# Designing a minibinder against desulfoferrodoxin

The target is desulfoferrodoxin from Clostridia.

Target sequence: MELKFYVCEHCGNMVEMVKSSGVPMMCCGQKMTEIIPGTVDAAREKHVPVYEVNGNAVLVRVGAVEHPMQDVHYIEWIALQTRQGVQRKALKPGEKPEASFALCEGDEVVAAYAYCNLHGLWKA

Starting binder sequence: GYEELAAELRRQGLEAKLVRDGPLRPPKGVHVRARDPRDPDAYVDFVVKLFADNRARVRVGDPNAERYREEALRLVQEIADEVVRR

A model of the two together, with the target as the first chain:
């Protein structure tokens, strides 16, 4: 199942839809806009996350070519979706565009997500 | 300021977008995409920052059109310099 993210175009609130009832999310008097992975025209090799699994450790990097981490252009966060749950880590300018995660026993990776402040959401 | 810069970049036919920490936060830069007029799939991205001493710094972001890079940089820098002189 794909994770669903939404943003308010007026105030910038960003949410993940943990459970959907089918009713649209409203913020600032308007429907929140769904953020669809891979729909912004930008360098895929720098935005599509890649990940490595070593035992129970998962390293996610963004991307196969390292993305900039400048104050005006950076990866804001990385999320890891697994069979058992979701983990998310925020990043700041100046950090490497990567995040490490741990898997519980019997878990496995389903997808990795990365969000660029300029070029939107990307999935692998 | 950044809004005038973005407007002038758009007037010159470039794609320009204000960079903010949120829609209600003040701008902190302008993201610019310059498309190669000879190749519809080629573009060069820049980020422009302005400083209090009327300087504009233009940095190449995510170029996929290295051949057009220097021409595009000169164009974006010239526009930014003109805007700060106003």
């Amino acid at each position: 199942m794909e994770l669903k993210f939404y943003v308010c175009e007026h105030c910038g609130n960003m949410v993940e839809m943990v459970k959907s009832s089918g009713v649209p999310m409203m913020c600032c008097g308007q429907k929140m806009t769904e953020i669809i992975p891979g729909t912004v025209d930008a360098a895929r090799e720098k935005h599509v996350p890649v990940y490595e699994v070593n035992g129970n450790a998962v390293l996610v990097r963004v991307g196969a070519v390292e993305h900039p981490m400048q104050d005006v252009h950076y990866i804001e966060w990385i999320a890891l979706q697994t069979r058992q749950g979701v983990q998310r880590k925020a990043l700041k300018p100046g950090e490497k565009p990567e995040a490490s995660f741990a898997l519980c026993e019997g878990d496995e990776v389903v997808a990795a997500y990365a969000y660029c402040n300029l070029h939107g959401l990307w999935k692998a | 300021g950044y809004e005038e810069l973005a407007a002038e970049l758009r007037r010159q036919g470039l794609e320009a977008k204000l960079v903010r920490d949120g829609p209600l936060r003040p701008p902190k830069g302008v993201h610019v995409r310059a498309r190669d007029p000879r190749d519809p799939d080629a573009y060069v991205d820049f980020v422009v920052k302005l400083f209090a001493d009327n300087r504009a710094r233009v940095r190449v972001g995510d170029p996929n059109a290295e051949r057009y890079r220097e021409e595009a940089l000169r164009l974006v820098q010239e526009i930014a310099d003109e805007v700060v002189r106003r």

All structures and outcomes here are computed predictions, and none comes from a measurement.

## The binder's strands

Step 1. What does Lys28 to Arg do on binder strand 2?

Result: The variant ranks lower, so the starting design remains the running best. Lys28 hydrogen bonds to the backbone of target Asp71 and rests against target Val72. The arginine variant cannot be placed reliably, leaving the cause unclear.

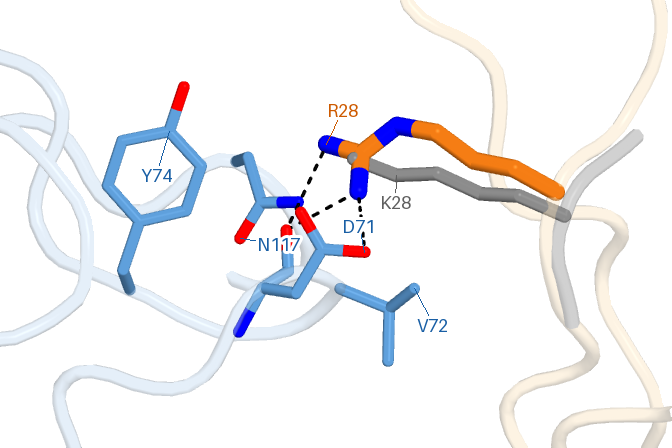
Lys28 to Arg near target Asp71 and Val72, with the old side chain gray, the new one orange and target residues blue. These views use one predicted model apiece and draw its polar contacts as dashes; a bond that most other predictions lack is treated as absent in the text.

Step 2. How does Gly61 to Val fare on binder strand 4?

Result: Computed binding goes up, and Val61 is kept. Glycine only grazes target Lys46, whereas valine packs against target His73, plausibly filling empty space. Elsewhere, binder Asp45 replaces binder His31 in hydrogen bonding to target His119, and target Asp41 gains contact with binder Tyr43 but loses its salt bridge to binder Arg33.

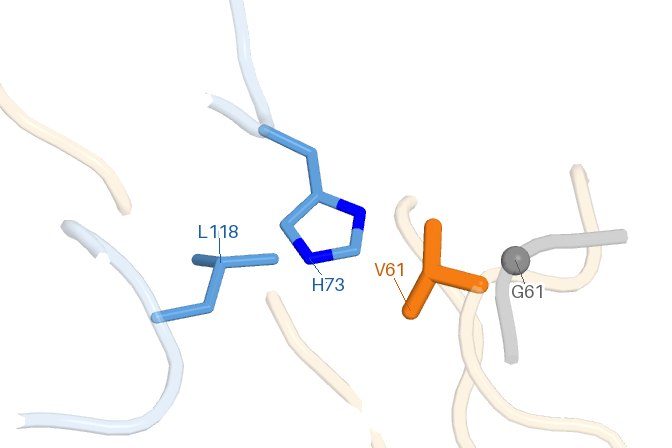
Gly61 to Val beside target His73 and Leu118.

Step 3. What follows from Tyr43 to His on binder strand 3?

Result: The ranking is about the same, and Tyr43 stays. Both rings lie against target Asp41. Only tyrosine hydrogen bonds to its backbone, so that bond seems to add little.

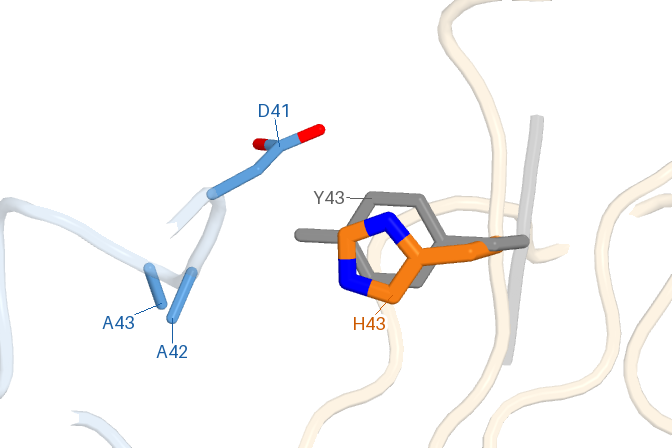
Tyr43 to His beside target Asp41, Ala42 and Ala43.

Step 4. What is the effect of Asp62 to Arg on binder strand 4?

Result: It is predicted to destabilize the complex greatly and is dropped. Asp62 hydrogen bonds to the backbone of target Ala43, while the variant has no dependable pose. A long, positive side chain may fit poorly here, near target Lys46.

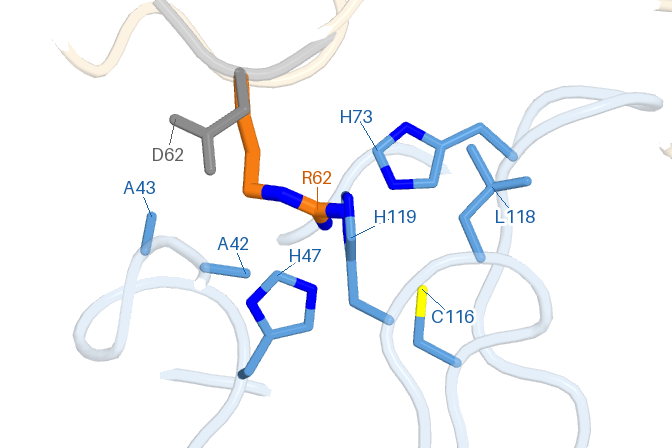
Asp62 to Arg, overlaid on the earlier pose, near target Ala43, His47 and His119.

Step 5. What happens with Val19 to Leu on binder strand 1?

Result: The design is predicted to bind far worse, so Val19 stays. Valine sits against the target's hydrophobic Val72 and Leu118. The larger leucine may crowd this patch, though no trustworthy pose is available to show it.

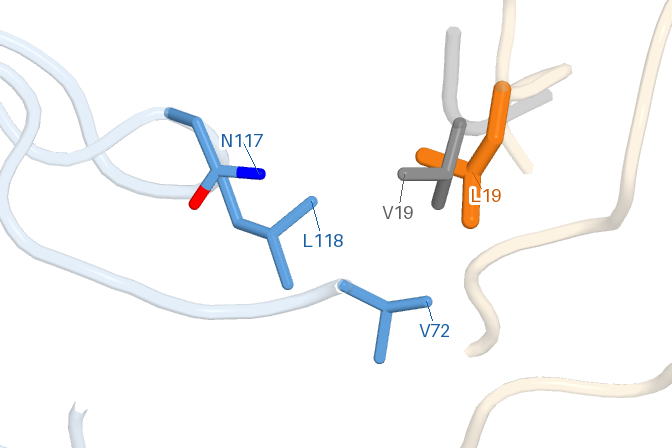
Val19 to Leu near target Val72, Asn117 and Leu118.

## Around target Cys11 and Val72

Step 6. What comes of pairing Pro23 to His, in a binder loop, with Lys49 to Gln on strand 3?

Result: The pair is predicted to strengthen binding, and both substitutions enter the running best. Proline touches target His10, Cys11 and Gly12, and histidine only Cys11. Lysine skims target Asp71 and Val72, while glutamine settles against Val72. Neither substitution can be credited alone.

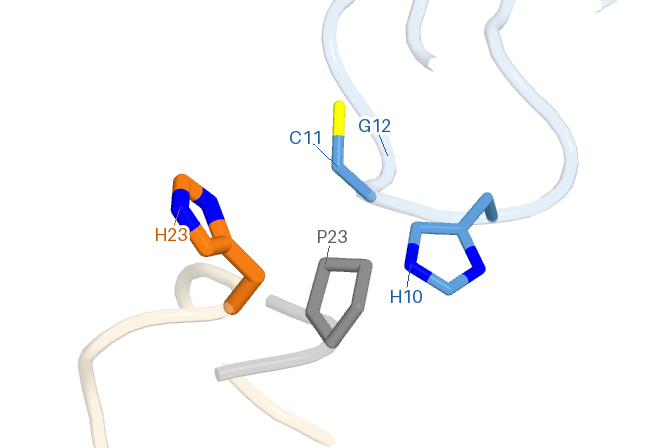
Pro23 to His beside target His10, Cys11 and Gly12.

Step 7. How does Arg59 to Tyr fare on binder strand 4?

Result: Computed binding is essentially unchanged, and Arg59 stays. Arginine contacts and hydrogen bonds to target Gln70, whereas tyrosine just brushes target Val72. Either the Gln70 contact matters little, or new packing of binder Arg33 against target Asp41 offsets its loss.

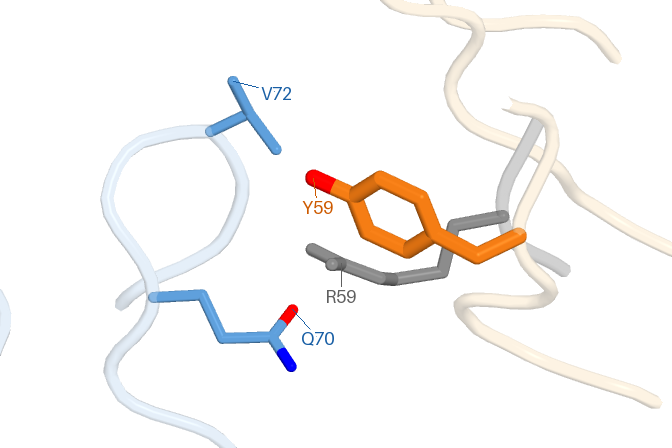
Arg59 to Tyr near target Gln70 and Val72.

Step 8. What do Lys28 to Asn and Asp45 to Ser, on binder strands 2 and 3, do together?

Result: The variant ranks far lower, and neither is kept. In the running best, Lys28 lies against target Asp71 and Val72, holding Asp71 by a salt bridge and a hydrogen bond to its backbone. Binder Asp45 hydrogen bonds to target His119. Shorter, neutral side chains may forfeit these links, but the variant's pose is uncertain and the two effects cannot be separated.

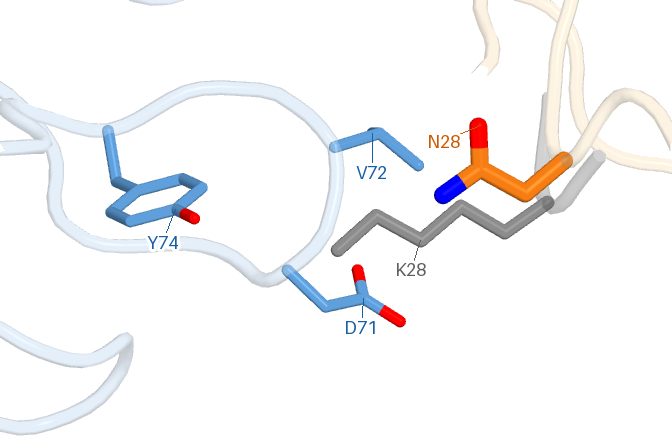
Lys28 to Asn near target Asp71, Val72 and Tyr74.

## The target's Val40 to Lys46 stretch

Step 9. What does Tyr43 to Ile do on binder strand 3?

Result: The two designs rank about level, and Tyr43 stays. Tyrosine leans on target Asp41, which isoleucine hardly reaches, suggesting that this packing alone is worth little.

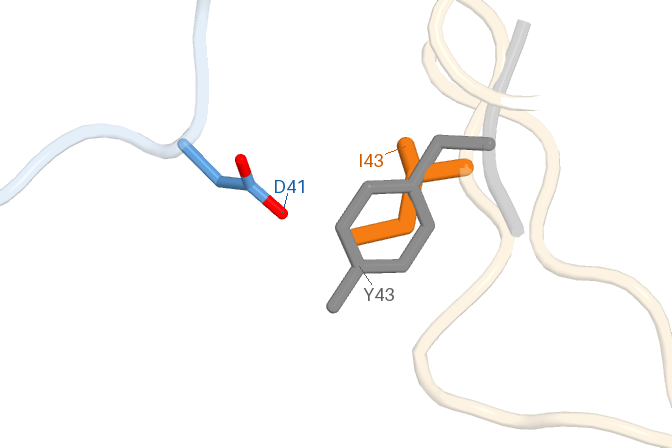
Tyr43 to Ile beside target Asp41.

Step 10. What follows from Asp62 to Glu on binder strand 4?

Result: Computed binding goes down, so Asp62 remains. Both residues form a salt bridge with target Lys46 and hydrogen bond through their own backbone to target His119. Packing, however, shifts from target Ala43 to Lys46. With charge unchanged, the shorter aspartate appears to fit better.

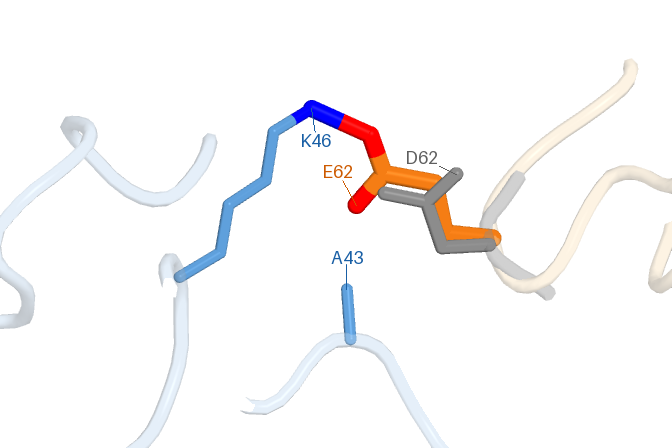
Asp62 to Glu beside target Ala43 and Lys46.

Step 11. What happens with Tyr43 to Arg on binder strand 3?

Result: The substitution is predicted to stabilize the complex and is carried forward. Arginine keeps the packing against target Asp41 and adds a salt bridge to it, while binder His23 gains contact with target His10. Since histidine and isoleucine make little difference here, positive charge is the likely advantage.

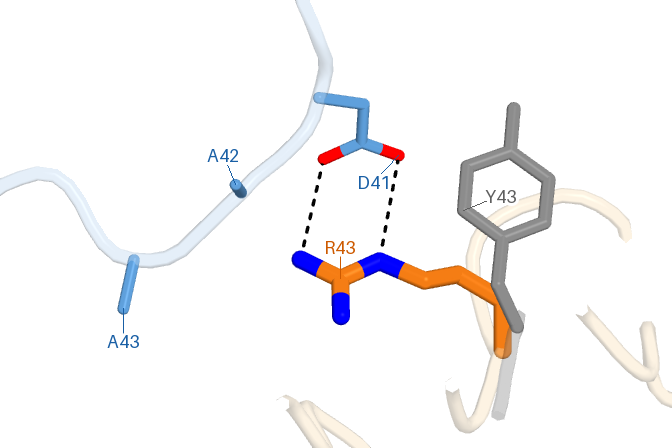
Tyr43 to Arg beside target Asp41, Ala42 and Ala43.

Step 12. How does Arg33 to Lys fare on binder strand 2?

Result: It is predicted to weaken binding and is not kept. Arginine hydrogen bonds to the backbone of target Asp41, but lysine only grazes target Val40, and binder His23 loses contact with target His10. Positive charge alone seems insufficient at this position.

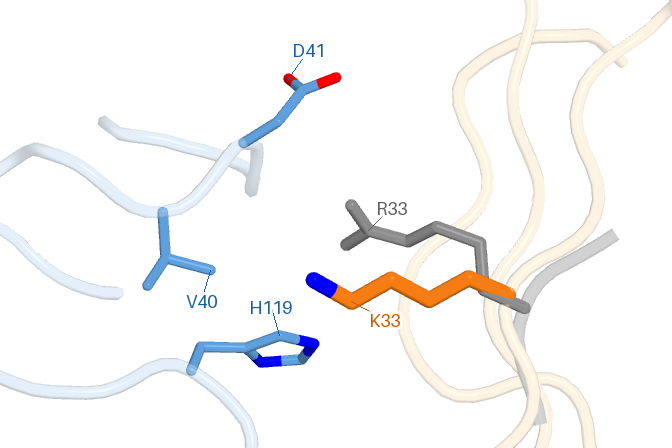
Arg33 to Lys near target Val40, Asp41 and His119.

Step 13. What comes of Arg33 to Tyr with Pro63 to Gln, on binder strands 2 and 4?

Result: This design is predicted to bind better and becomes the running best. Tyrosine preserves the hydrogen bond to the backbone of target Asp41, and binder position 63 has no lasting target contact before or after. Binder Arg35 gains a salt bridge with Asp41, and binder Val47 and Val61 now meet target Leu118, although binder Val19 leaves target Val72. The benefit may come from this resettling, to which either substitution could contribute.

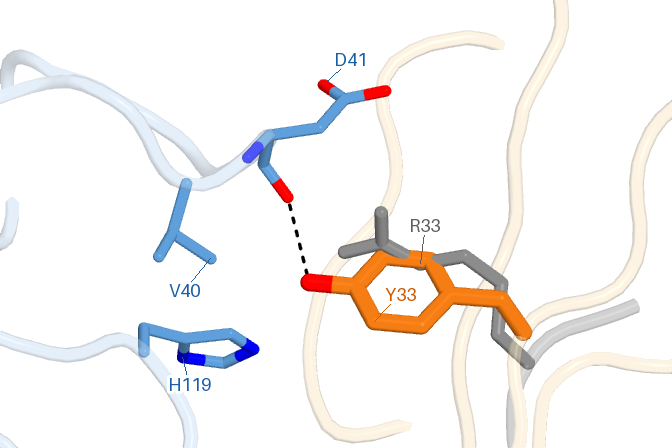
Arg33 to Tyr near target Val40, Asp41 and His119.

## Across the target's loops

Step 14. What do Val19 to Arg and Arg35 to Gln, on binder strands 1 and 2, do together?

Result: Computed binding goes down sharply, and both are dropped. Arg19 retains valine's contact with target Leu118 and adds a hydrogen bond to the backbone of target Asn117. Binder Gln35 gives up the salt bridge to target Asp41, though binder Tyr33 gains packing there. Binder His23 also loses a backbone hydrogen bond with target Cys11, and binder Lys28 its packing against target Asp71 and Val72. The losses apparently outweigh the gains, but each substitution's share is unknown.

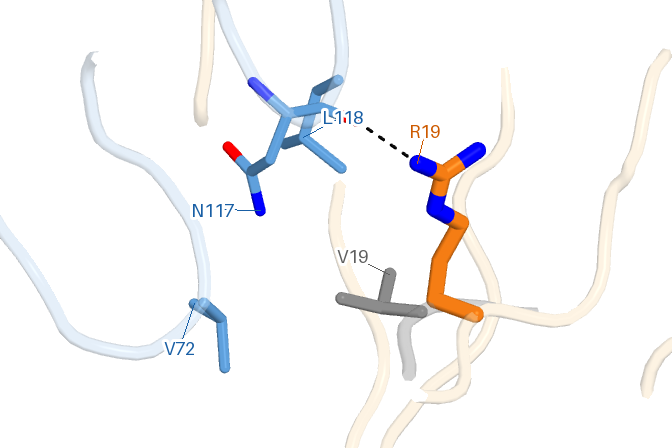
Val19 to Arg near target Val72, Asn117 and Leu118.

Step 15. What is the effect of Arg43 to Leu on binder strand 3?

Result: The variant ranks much lower, so Arg43 stays. Leucine still touches target Asp41 but cannot form a salt bridge. Binder Tyr33 and Arg35 also lose their bonds to Asp41, and binder His23 its contact with target His10. New links from binder Asn64 to Asp41 and binder Val19 to target Val72 do not compensate. Arg43 may help hold the surrounding polar network together.

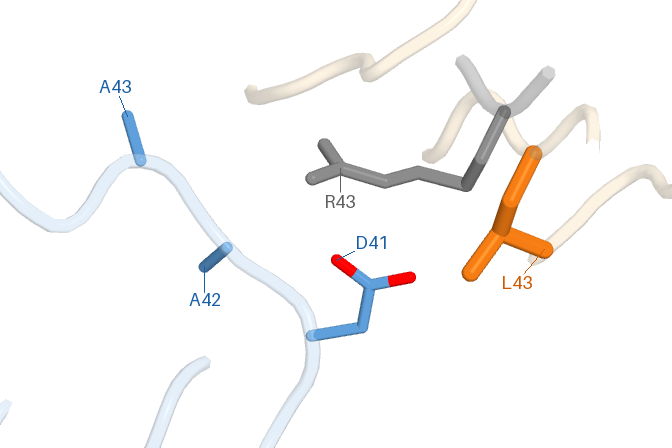
Arg43 to Leu beside target Asp41, Ala42 and Ala43.

Step 16. What happens with His23 to Pro in the binder loop and Tyr33 to Arg on strand 2?

Result: Restoring these starting residues is predicted to weaken binding greatly, and the running best stands. Proline still touches target His10 and Cys11, but the backbone hydrogen bond with Cys11 disappears, perhaps because proline has no amide hydrogen. Binder Arg33 keeps the hydrogen bond to target Asp41 and adds packing and a salt bridge, while binder Arg35 loses its own bridge. Binder Val47 leaves target Leu118, and binder His31 gains a hydrogen bond to target His119. At least one of His23 and Tyr33 evidently matters.

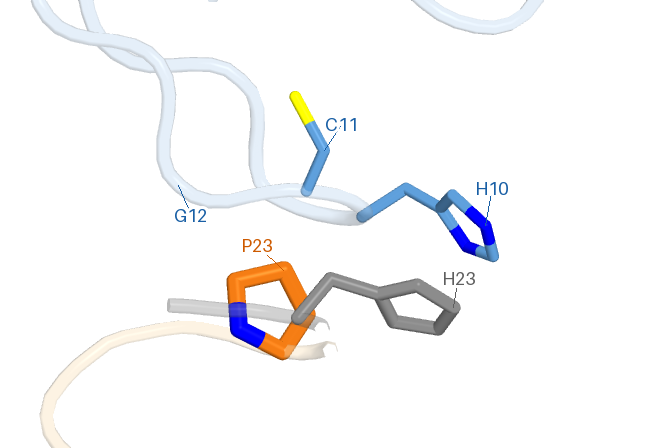
His23 to Pro beside target His10, Cys11 and Gly12.

Step 17. How do Lys28 to Ala and His31 to Arg fare together on binder strand 2?

Result: They are predicted to destabilize the complex severely, and neither is kept. Alanine cannot reproduce lysine's bonds to target Asp71, and arginine replaces a ring that rests on target Leu118. Either could be responsible, and the variant yields no reliable pose to examine.

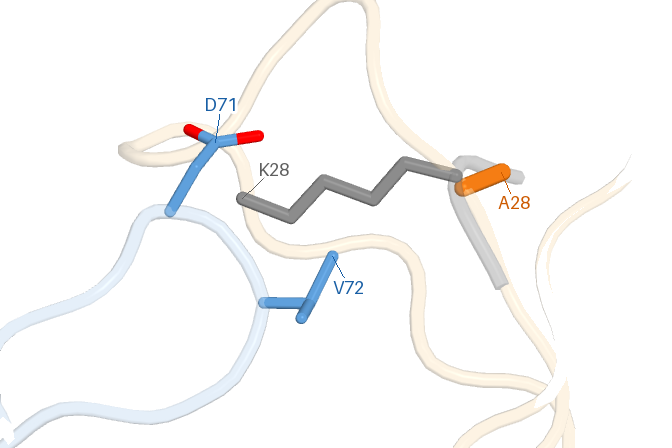
Lys28 to Ala, overlaid on the earlier pose, near target Asp71 and Val72.

## The whole interface

The best design overall comes from step 13 and ranks far higher than the start, with a confidently predicted interface. It carries Pro23 to His, Arg33 to Tyr, Tyr43 to Arg, Lys49 to Gln, Gly61 to Val and Pro63 to Gln.

Final binder sequence: GYEELAAELRRQGLEAKLVRDGHLRPPKGVHVYARDPRDPDARVDFVVQLFADNRARVRVVDQNAERYREEALRLVQEIADEVVRR

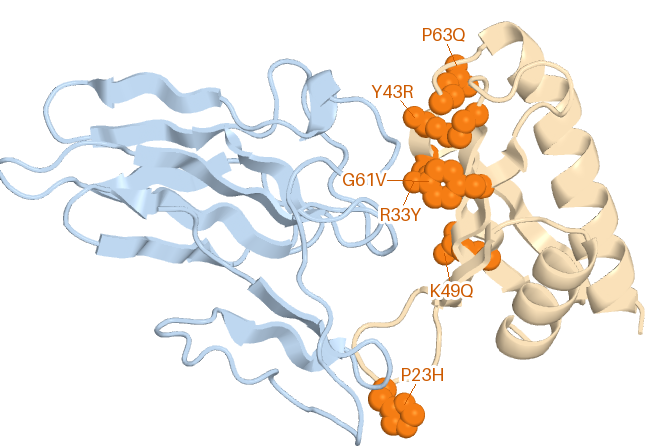
The final complex, with the target pale blue, the binder pale orange and side chains that differ from the start as orange spheres.

The predictions favor a binder that covers target Val72, His73 and Leu118 with compact hydrophobic side chains, here Val19, Val47 and Val61, assisted by His31 and Gln49. They favor positive partners for the target's acids: binder Arg43 and Arg35 for Asp41, and binder Lys28 for Asp71. Binder Lys17 likewise pairs with target Glu9, though it is never varied.

The preferred design also makes hydrogen bonds from binder His23, Tyr33 and Asp62 to the target backbone at Cys11, Asp41 and Ala43 respectively, and from binder Asp45 to target His119. Among the retained substitutions, only Val61 and Arg43 show a predicted benefit in isolation.

On the binder, the predictions argue against leucine at 19 or 43, arginine at 28 or 62, lysine at 33 and glutamate at 62. Several of these preserve charge or hydrophobicity, so this target appears to want the matching length and shape as well as the matching chemistry.